# Reading an antibody interface with a RecO domain protein

The target is the DNA replication/recombination mediator RecO N-terminal domain-containing protein from Actinomycetota.

Target sequence: MPPYSARALVLRKTKLGETDLILTLLAEDGRQLRAVARGARKPGSRFGARLEPGAVGDLLLHTGRTLDHVT

Starting antibody Fv, with the heavy and light chains each numbered sequentially: VH: QVQLQQSGAELVRPGTSVKMSCKAAGYIFHKERMGWIKQRPGHGLEWIGDIILTSGKTNYNEKFKVKATLTADTSSVTAYMQLSSLTSEDSAIYYCTRSALPDTGYWGQGTLVTVSA VL: DIVMTQSPSSLAMSVGQKVTLSCKSSQSLLESYTKLDYLAWYQQKPGQSPKMLVYFASNRKSGVPDRFIGSGSGTDFTLTISSVQAEDLADYFCQQDVTTPSTFGAGTKLELK

Predicted complex (target, then binder):
């Protein structure tokens, strides 16, 4: 499956393991997406503050079985 | 708090059909799947299939493809399962489930189906 | 279909003992894009519906006591109960949901001496 882009508002973040996040995202078309962001809680994360609740931005995603994957 | 509310127990005759429901509380996520599980003593847990609430797209276990029909009503956040041509082998507790995630990882209370002549 | 093999089928333990339950899958449960193992553990007490203990192999659901520890990856998974309590009397099941059909282990019945 090719990646897809979505402009989304971060509604909620949930810790996953030691370094990861599960995100609840509101896309522009009104869909609520769920995605994993691997390494998002590591010091110096490439995501920075882009994944805080209330943030809006363009995300590159891969479709997964239960969770999409933020790349 | 009740996360998945299933319809009540059914006592039905062989050869008939039964339709049960499972209503979810909370958000409908894009591609949210509602699963159905059969439990009988001595047979463990058997996954019947699931349905994506927003599109109605279904995935079936081949064992149940003729037996079970899954549908959904997105506006009421309710999944349905119909079992057809009932036999004693269909007597079981049937659970609905949501995805195994921290906010949706719940099972309904179960719907007992008893098929008796 | 992915076969899920649980061991032991039953065991009896005293309160305070460490319990280790095994779940082995016939194929890897690793989902390729997310790199998550799609393995969950459930507890089912008599007369109740199953309750999720662990998701993605090692993540404890909120409200589950920290004595329940999921571990493992790929094809070999373990649920450890570090100090068994009286209320832990139940059946324990693992489930894979990486491929259709989703499948369950046959379960482990935990009894207290």
């Amino acid at each position: 499956m090719p990646p897809y882009s979505a402009r989304a508002l971060v509604l909620r973040k949930t810790k996953l393991g030691e370094t990861d996040l599960i995100l609840t995202l509101l896309a522009e078309d009104g869909r609520q997406l769920r995605a994993v962001a691997r390494g998002a809680r590591k010091p110096g994360s490439r995501f920075g503050a882009r994944l805080e609740p209330g943030a809006v931005g363009d995300l590159l995603l891969h479709t997964g079985r239960t969770l999409d994957h933020v790349t | 708090q009740v996360q998945l509310q299933q319809s009540g127990a059914e006592l039905v005759r062989p050869g008939t059909s039964v339709k049960m429901s499972c209503k979810a509380a909370g958000y409908i996520f894009h591609k949210e799947r509602m699963g159905w599980i059969k439990q009988r003593p001595g047979h463990g847990l058997e996954w019947i299939g699931d349905i994506i609430l927003t599109s109605g797209k279904t995935n079936y276990n081949e064992k149940f493809k003729v037996k079970a029909t899954l549908t959904a009503d997105t506006s009421s956040v309710t999944a349905y399962m119909q079992l057809s041509s009932l036999t004693s082998e269909d007597s079981a507790i049937y659970y609905c489930t949501r995805s195994a995630l921290p906010d949706t990882g719940y099972w309904g209370q179960g719907t007992l189906v008893t098929v008796s002549a | 279909d992915i076969v899920m093999t649980q061991s032991p089928s039953s065991l009896a333990m005293s309160v305070g003992q460490k319990v280790t339950l095994s779940c082995k899958s016939s194929q890897s449960l690793l989902e390729s894009y997310t790199k998550l193992d799609y393995l969950a553990w459930y507890q089912q007490k008599p007369g109740q519906s199953p309750k999720m203990l662990v998701y993605f192999a090692s993540n404890r659901k909120s409200g589950v006591p920290d004595r329940f520890i999921g571990s493992g990856s790929g094809t070999d998974f373990t649920l450890t109960i570090s100090s068994v309590q009286a209320e832990d009397l139940a059946d324990y099941f693992c489930q894979q949901d990486v491929t259709t059909p989703s499948t369950f282990g046959a379960g482990t019945k935990l009894e207290l001496k």

All structures and binding effects here are computed rather than measured, and only experiments could confirm them.

## The heavy-chain loops and light CDR3

The first trial makes heavy Leu101Ile in CDR3. Relative to the starting design, our initial incumbent, it makes the predicted interaction weaker. Either isomer rests against target Thr66 and Leu67, but heavy Arg33 loses its packing against target Arg65. Moving the branch closer to the backbone may shift how this target loop is seated. Leucine stays.

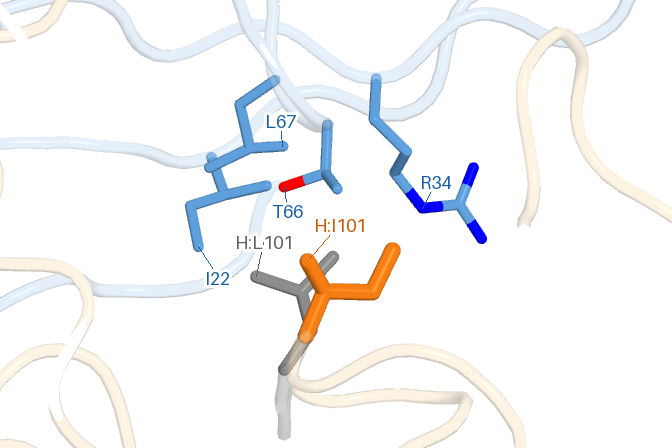
Heavy Leu101Ile, with the old side chain in gray, the new one in orange, and target Ile22, Arg34, Thr66 and Leu67 in blue. The close-ups each come from a single predicted structure, whose polar contacts are dashed; the description keeps to bonds found in a majority of the models.

Heavy Tyr27Thr with heavy Glu32Trp, both in CDR1, is likely a large setback. Threonine still meets target Gln32, and position 32 has no stable partner before or after. Elsewhere, heavy Arg33 and light Tyr38 stop packing against target Arg65, Tyr38 loses its hydrogen bond to the target Thr66 backbone, and heavy Arg98 approaches the like-charged target Arg34. A bulky indole replacing an acid could disturb both shape and charge balance, but neither replacement is tested alone.

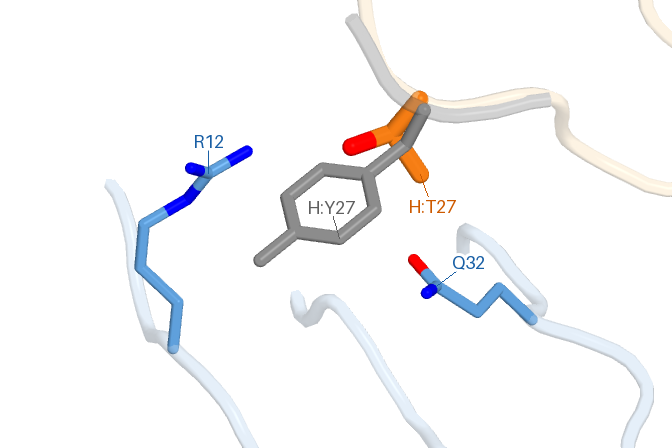
Heavy Tyr27Thr beside target Arg12 and Gln32.

For heavy Lys31Leu with heavy Arg33Thr, our model estimates greatly diminished binding. Lys31 forms a salt bridge with target Asp68, whereas leucine only grazes target Gln32. Arg33 lies against target Arg65, despite their shared charge, and hydrogen-bonds to target Thr66; the short threonine holds neither. Heavy Phe29 and His30 also lose contacts, including the main-chain hydrogen bond between His30 and target Gln32, which suggests that much of the loop is unseated.

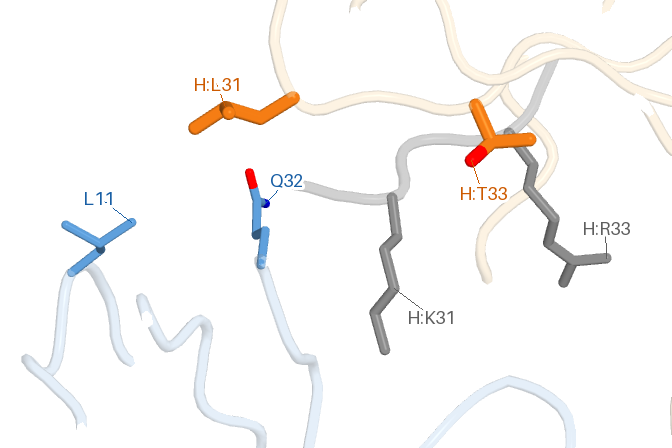
Heavy Lys31Leu and Arg33Thr near target Leu11 and Gln32, with the old binder overlaid on the new pose.

Against the incumbent, light Val98Ile with light Thr100Ile weakens the predicted interaction. These CDR3 positions only skim target Arg65, and the larger side chains do no more. Light Lys35 gains packing against target Arg38, while light Tyr33 loses its hydrogen bond to the target Met1 backbone. The local contacts do not explain the decline.

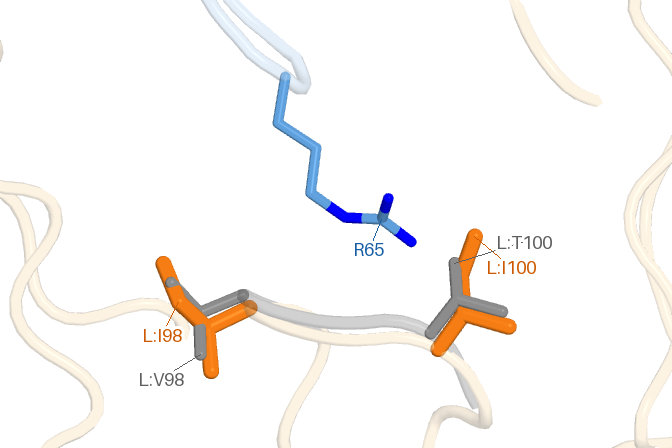
Light Val98Ile and Thr100Ile beside target Arg65.

## Around target Leu16 and the Arg65 loop

Heavy Pro102Ile with light Asn59Val is likely a major step backward. Pro102 sits against target Ile22; isoleucine turns to target Leu67 instead, and neighboring heavy Leu101 loses its hold on target Thr66 and Leu67. In light CDR2, valine keeps the contact with target Leu16 but cannot reproduce asparagine's hydrogen bond to the target Gly17 backbone. Losing either that bond or proline's restraint on the loop could be costly.

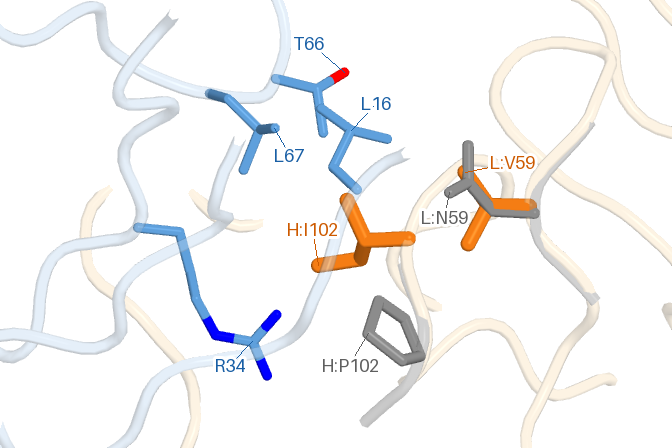
Heavy Pro102Ile and light Asn59Val with target Leu16, Arg34, Thr66 and Leu67, the old binder overlaid on the new pose.

Light Asp97Glu, in CDR3, is estimated to diminish binding. Aspartate holds target Arg65 through both a backbone hydrogen bond and a salt bridge, and glutamate keeps only the former. Heavy Asp50 picks up a salt bridge to Arg65, but light Tyr38 loses its packing there and its bond to the target Thr66 backbone. With the charge unchanged, the extra methylene probably puts the carboxylate out of position.

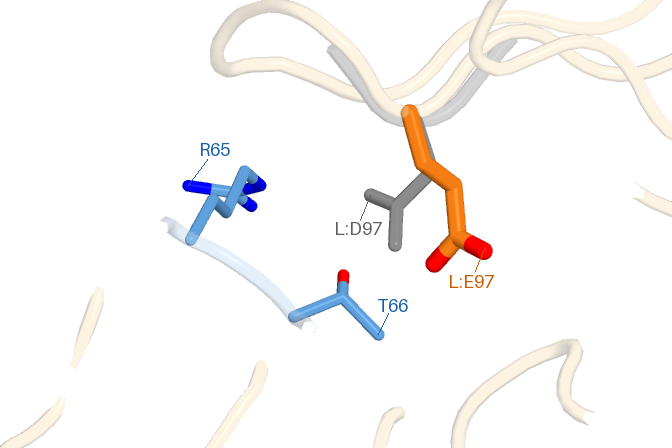
Light Asp97Glu beside target Arg65 and Thr66.

Compared with the incumbent, light Asn59Tyr makes the modelled interaction weaker. The ring lies across target Leu16 and Gly17, but the hydrogen bond to the Gly17 backbone goes, as does heavy Arg33's packing against target Arg65. Valine also forfeits that bond, so a small, well-placed amide seems to suit this spot better than added surface.

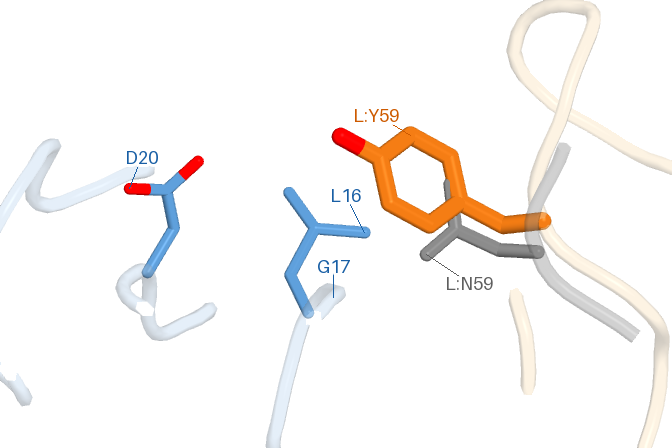
Light Asn59Tyr with target Leu16, Gly17 and Asp20.

Heavy Phe29Val with light Tyr33Arg, each in its chain's CDR1, is likely a setback. Phenylalanine spans target Thr24 and Arg34, while valine reaches only Arg34. The new arginine preserves tyrosine's contacts with target His62 and His69, exchanging a hydrogen bond to the target Met1 backbone for one to His62. Extra packing elsewhere, at target Thr14 and Arg38, does not compensate. The loss of either aromatic ring could be responsible.

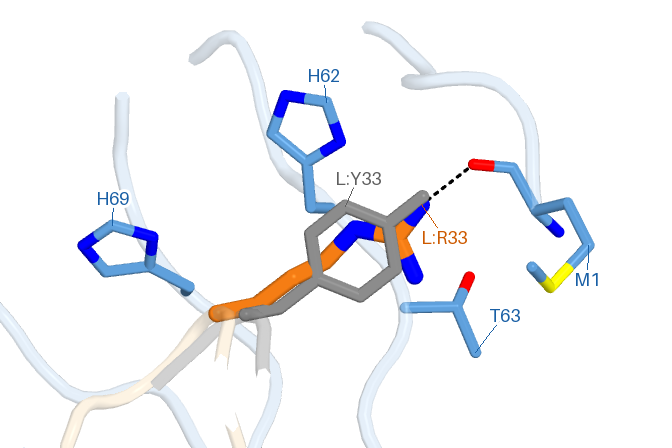
Light Tyr33Arg among target Met1, His62, Thr63 and His69.

With light Tyr38Phe, also in CDR1, our model estimates reduced binding. Removing the hydroxyl removes the hydrogen bond to the target Thr66 backbone, and the ring now meets Thr66 without reaching target Arg65. Light Tyr33 loses its bond to target Met1, while heavy Pro102 gains contact with target Thr14. Phenylalanine seems to retain tyrosine's bulk without the polar interaction that helps pay for it.

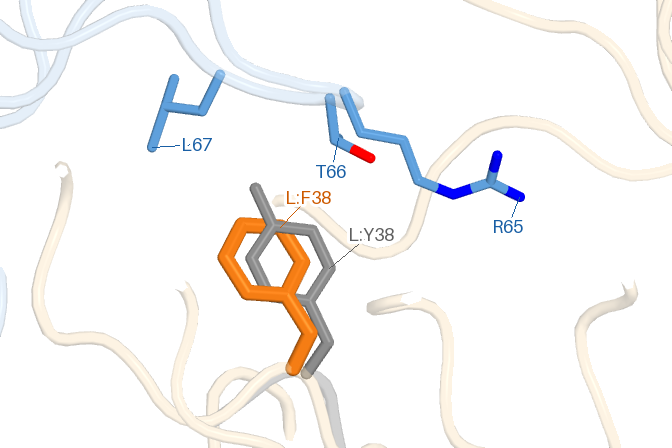
Light Tyr38Phe beside target Arg65, Thr66 and Leu67.

Relative to the incumbent, still the starting design, light Tyr38Thr makes the predicted interaction stronger. Threonine gives up the ring's packing and hydrogen bond and merely brushes target Thr66. However, heavy Asp50 gains a salt bridge to target Arg65, this time with the light Asp97 bridge intact, and heavy Lys31 gains a hydrogen bond to target Thr63. Given the phenylalanine result, the benefit plausibly comes from clearing away the ring so that Arg65 can settle between the acids. This variant becomes the incumbent.

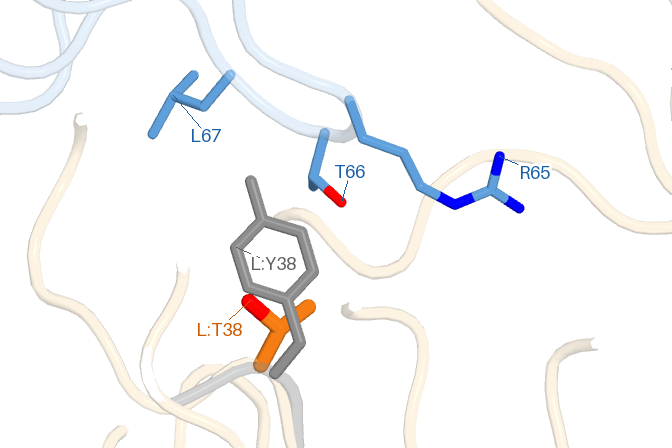
Light Tyr38Thr beside target Arg65, Thr66 and Leu67.

## The target Gln32 strand and the surroundings of Arg65

Heavy His30Phe is likely a wash. Either ring lies against target Arg31 and Leu33, and the main-chain hydrogen bond with target Gln32 survives. Histidine's hydrogen bond to Arg31 is lost, as is light Tyr33's to target Met1, while light Phe56 gains contact with target Leu16. Ring packing and backbone pairing may matter more here than the side-chain bond. The incumbent keeps histidine.

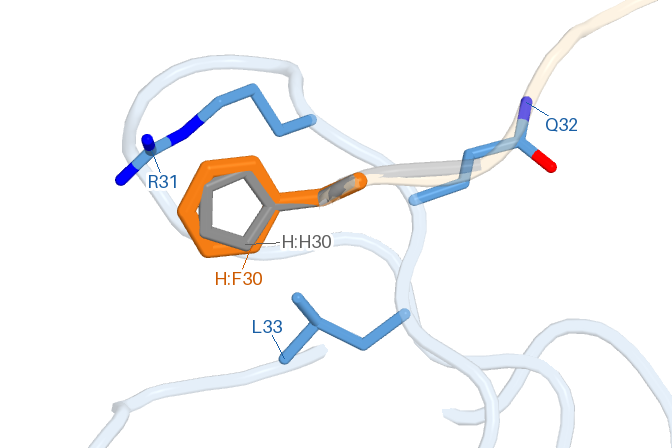
Heavy His30Phe along target Arg31, Gln32 and Leu33.

For heavy Tyr27Asp with heavy Asp50Glu, our model estimates a boost in binding. Aspartate 27 retains only a glancing contact with target Gln32, and glutamate 50, in CDR2, maintains the salt bridge to target Arg65. Heavy Arg33 gains a hydrogen bond to the Arg65 backbone and light Phe56 comes against target Thr66, although heavy Lys31 loses its bond to target Thr63. The longer acid may let this target loop seat better, or the added charge at 27 may suit an arginine-rich surface. The trial cannot separate these effects, and both replacements carry forward.

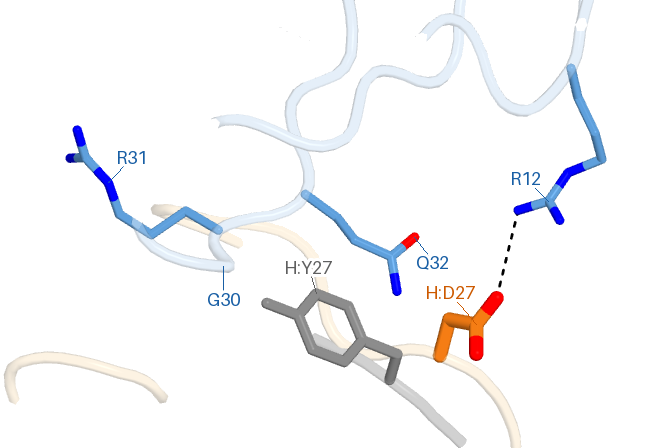
Heavy Tyr27Asp near target Arg12, Gly30, Arg31 and Gln32.

Against this new incumbent, heavy Glu50Pro with light Tyr33Leu makes the predicted interaction much weaker. Proline has no charge to offer target Arg65, and the salt bridge disappears. Light Tyr33 by now simply rests against target His62 and His69, and leucine does likewise. Light Leu36 also parts from target Val36, and light Phe56 from target Thr66. The lost acid, perhaps with backbone strain from proline, is the likelier cause, though leucine may contribute.

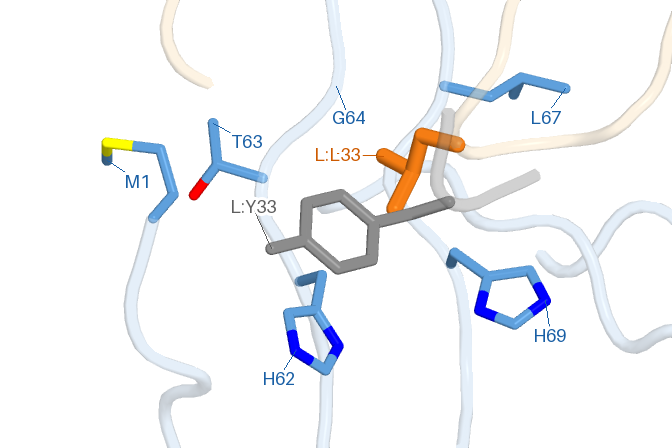
Light Tyr33Leu among target Met1, His62, Thr63, Gly64, Leu67 and His69.

Light Thr99Met is likely neither a gain nor a loss. Both side chains sit at the fringe of target Arg65, and no other contact changes. This CDR3 position appears to offer the longer side chain little to bury itself against, and threonine stays.

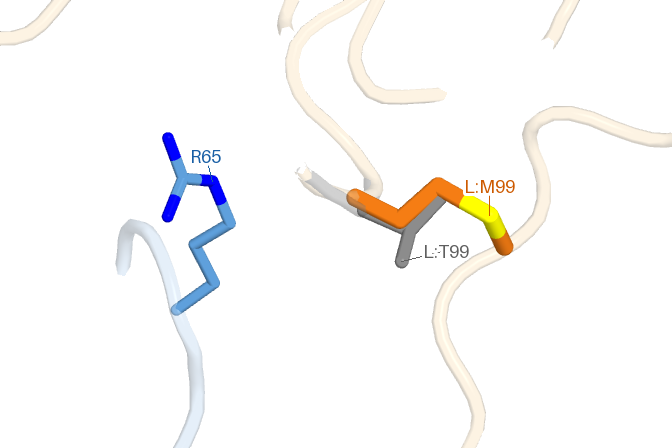
Light Thr99Met beside target Arg65.

## The strand arginines and the light-chain contacts near target Leu67

Heavy Asp103Asn with light Thr38Lys is estimated to diminish binding sharply. The variant cannot be placed reliably on the target, so its contacts are unknown. In the incumbent, heavy CDR3's Asp103 forms a salt bridge with target Arg34, having paired with target Arg12 in the starting design. Asparagine removes that charge, while lysine adds a long cation near the target Arg65 loop. Either could be unfavorable against so basic a surface.

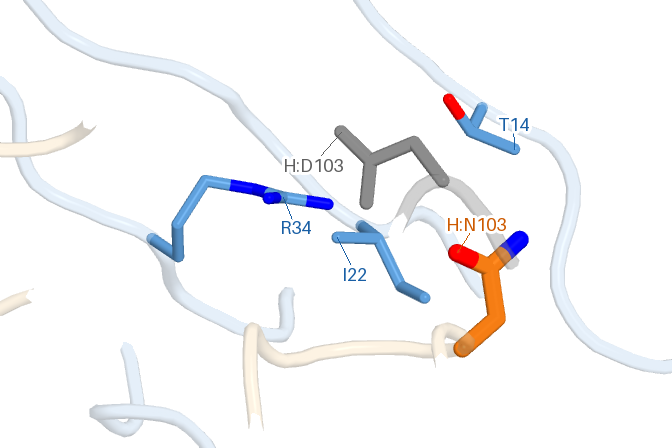
Heavy Asp103Asn with target Thr14, Ile22 and Arg34, the variant overlaid on the earlier design's pose.

Relative to the incumbent, heavy His30Asp with light Leu36Val makes the computed interaction far weaker. Aspartate keeps histidine's packing partners and backbone pairing, and adds a salt bridge to target Arg31; heavy Lys31 also regains its bridge to target Asp68. In light CDR1, however, leucine spans target Leu16 and Val36, whereas valine scarcely reaches Leu16. The lost hydrophobic contact, or the cost of stripping water from aspartate beside target Leu33, may outweigh the new ion pairs.

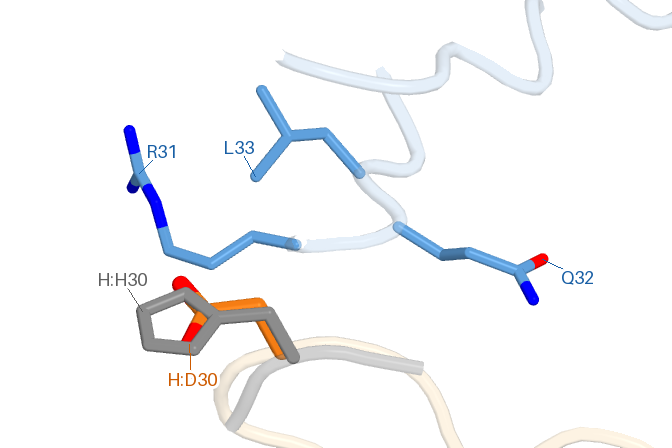
Heavy His30Asp along target Arg31, Gln32 and Leu33.

Light Phe56Tyr with light Thr99Val is likely an even trade. The CDR2 ring keeps target Leu67 but loses target Thr66, and its new hydroxyl finds no hydrogen bond on the target. Valine at 99 remains peripheral to target Arg65, like threonine and methionine. Neither replacement is kept.

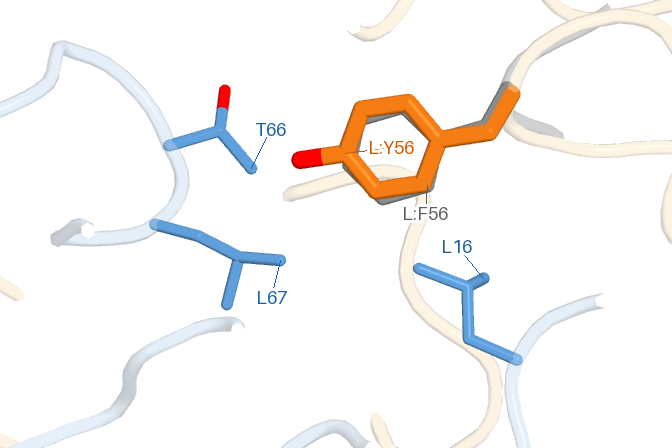
Light Phe56Tyr with target Leu16, Thr66 and Leu67.

## The interface as a whole

The best design carries light Tyr38Thr, heavy Tyr27Asp and heavy Asp50Glu, and is predicted to bind far better than the start, with a confidently modelled interface.

Final sequence: VH: QVQLQQSGAELVRPGTSVKMSCKAAGDIFHKERMGWIKQRPGHGLEWIGEIILTSGKTNYNEKFKVKATLTADTSSVTAYMQLSSLTSEDSAIYYCTRSALPDTGYWGQGTLVTVSA VL: DIVMTQSPSSLAMSVGQKVTLSCKSSQSLLESYTKLDTLAWYQQKPGQSPKMLVYFASNRKSGVPDRFIGSGSGTDFTLTISSVQAEDLADYFCQQDVTTPSTFGAGTKLELK

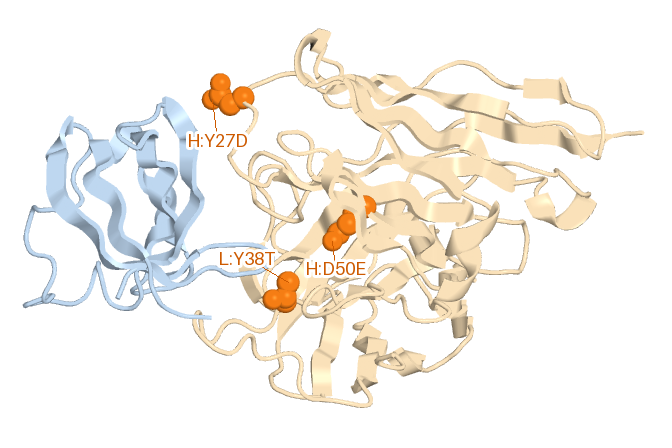
The final complex, with the target in pale blue, the binder in pale orange and the side chains that differ from the start as orange spheres.

The predictions favor a binder that receives target Arg65 between acids of suitable reach: aspartate at light 97 and an acid at heavy 50, glutamate in the best design. Nearby, a small threonine at light 38 does better than either aromatic ring tried. Heavy Arg33 hydrogen-bonds to the same target loop, while heavy Leu101 and light Phe56 cover its Thr66 and Leu67.

Along the target's strands, the favored design has rings at heavy 29 and 30, backbone pairing with target Gln32, heavy Pro102 against target Ile22, and heavy Asp103 opposite target Arg34. On the light chain, Tyr33 meets target His62 and His69, Thr34 and Lys35 make backbone hydrogen bonds with target Arg38, Leu36 spans target Leu16 and Val36, and the Asn59 amide bonds to the target Gly17 backbone. Several of these preferences rest on paired replacements or on contacts alone, so they are tentative. Light 99 appears tolerant, and heavy 30 and light 56 accept a similar ring.

The predictions argue against removing the acids that face target arginines, shortening hydrophobic side chains that span target residues, and trading the amide at light 59 for bulk. They also caution that a new salt bridge need not repay lost packing, and that even conservative replacements at heavy 101 and light 97 can spoil the fit.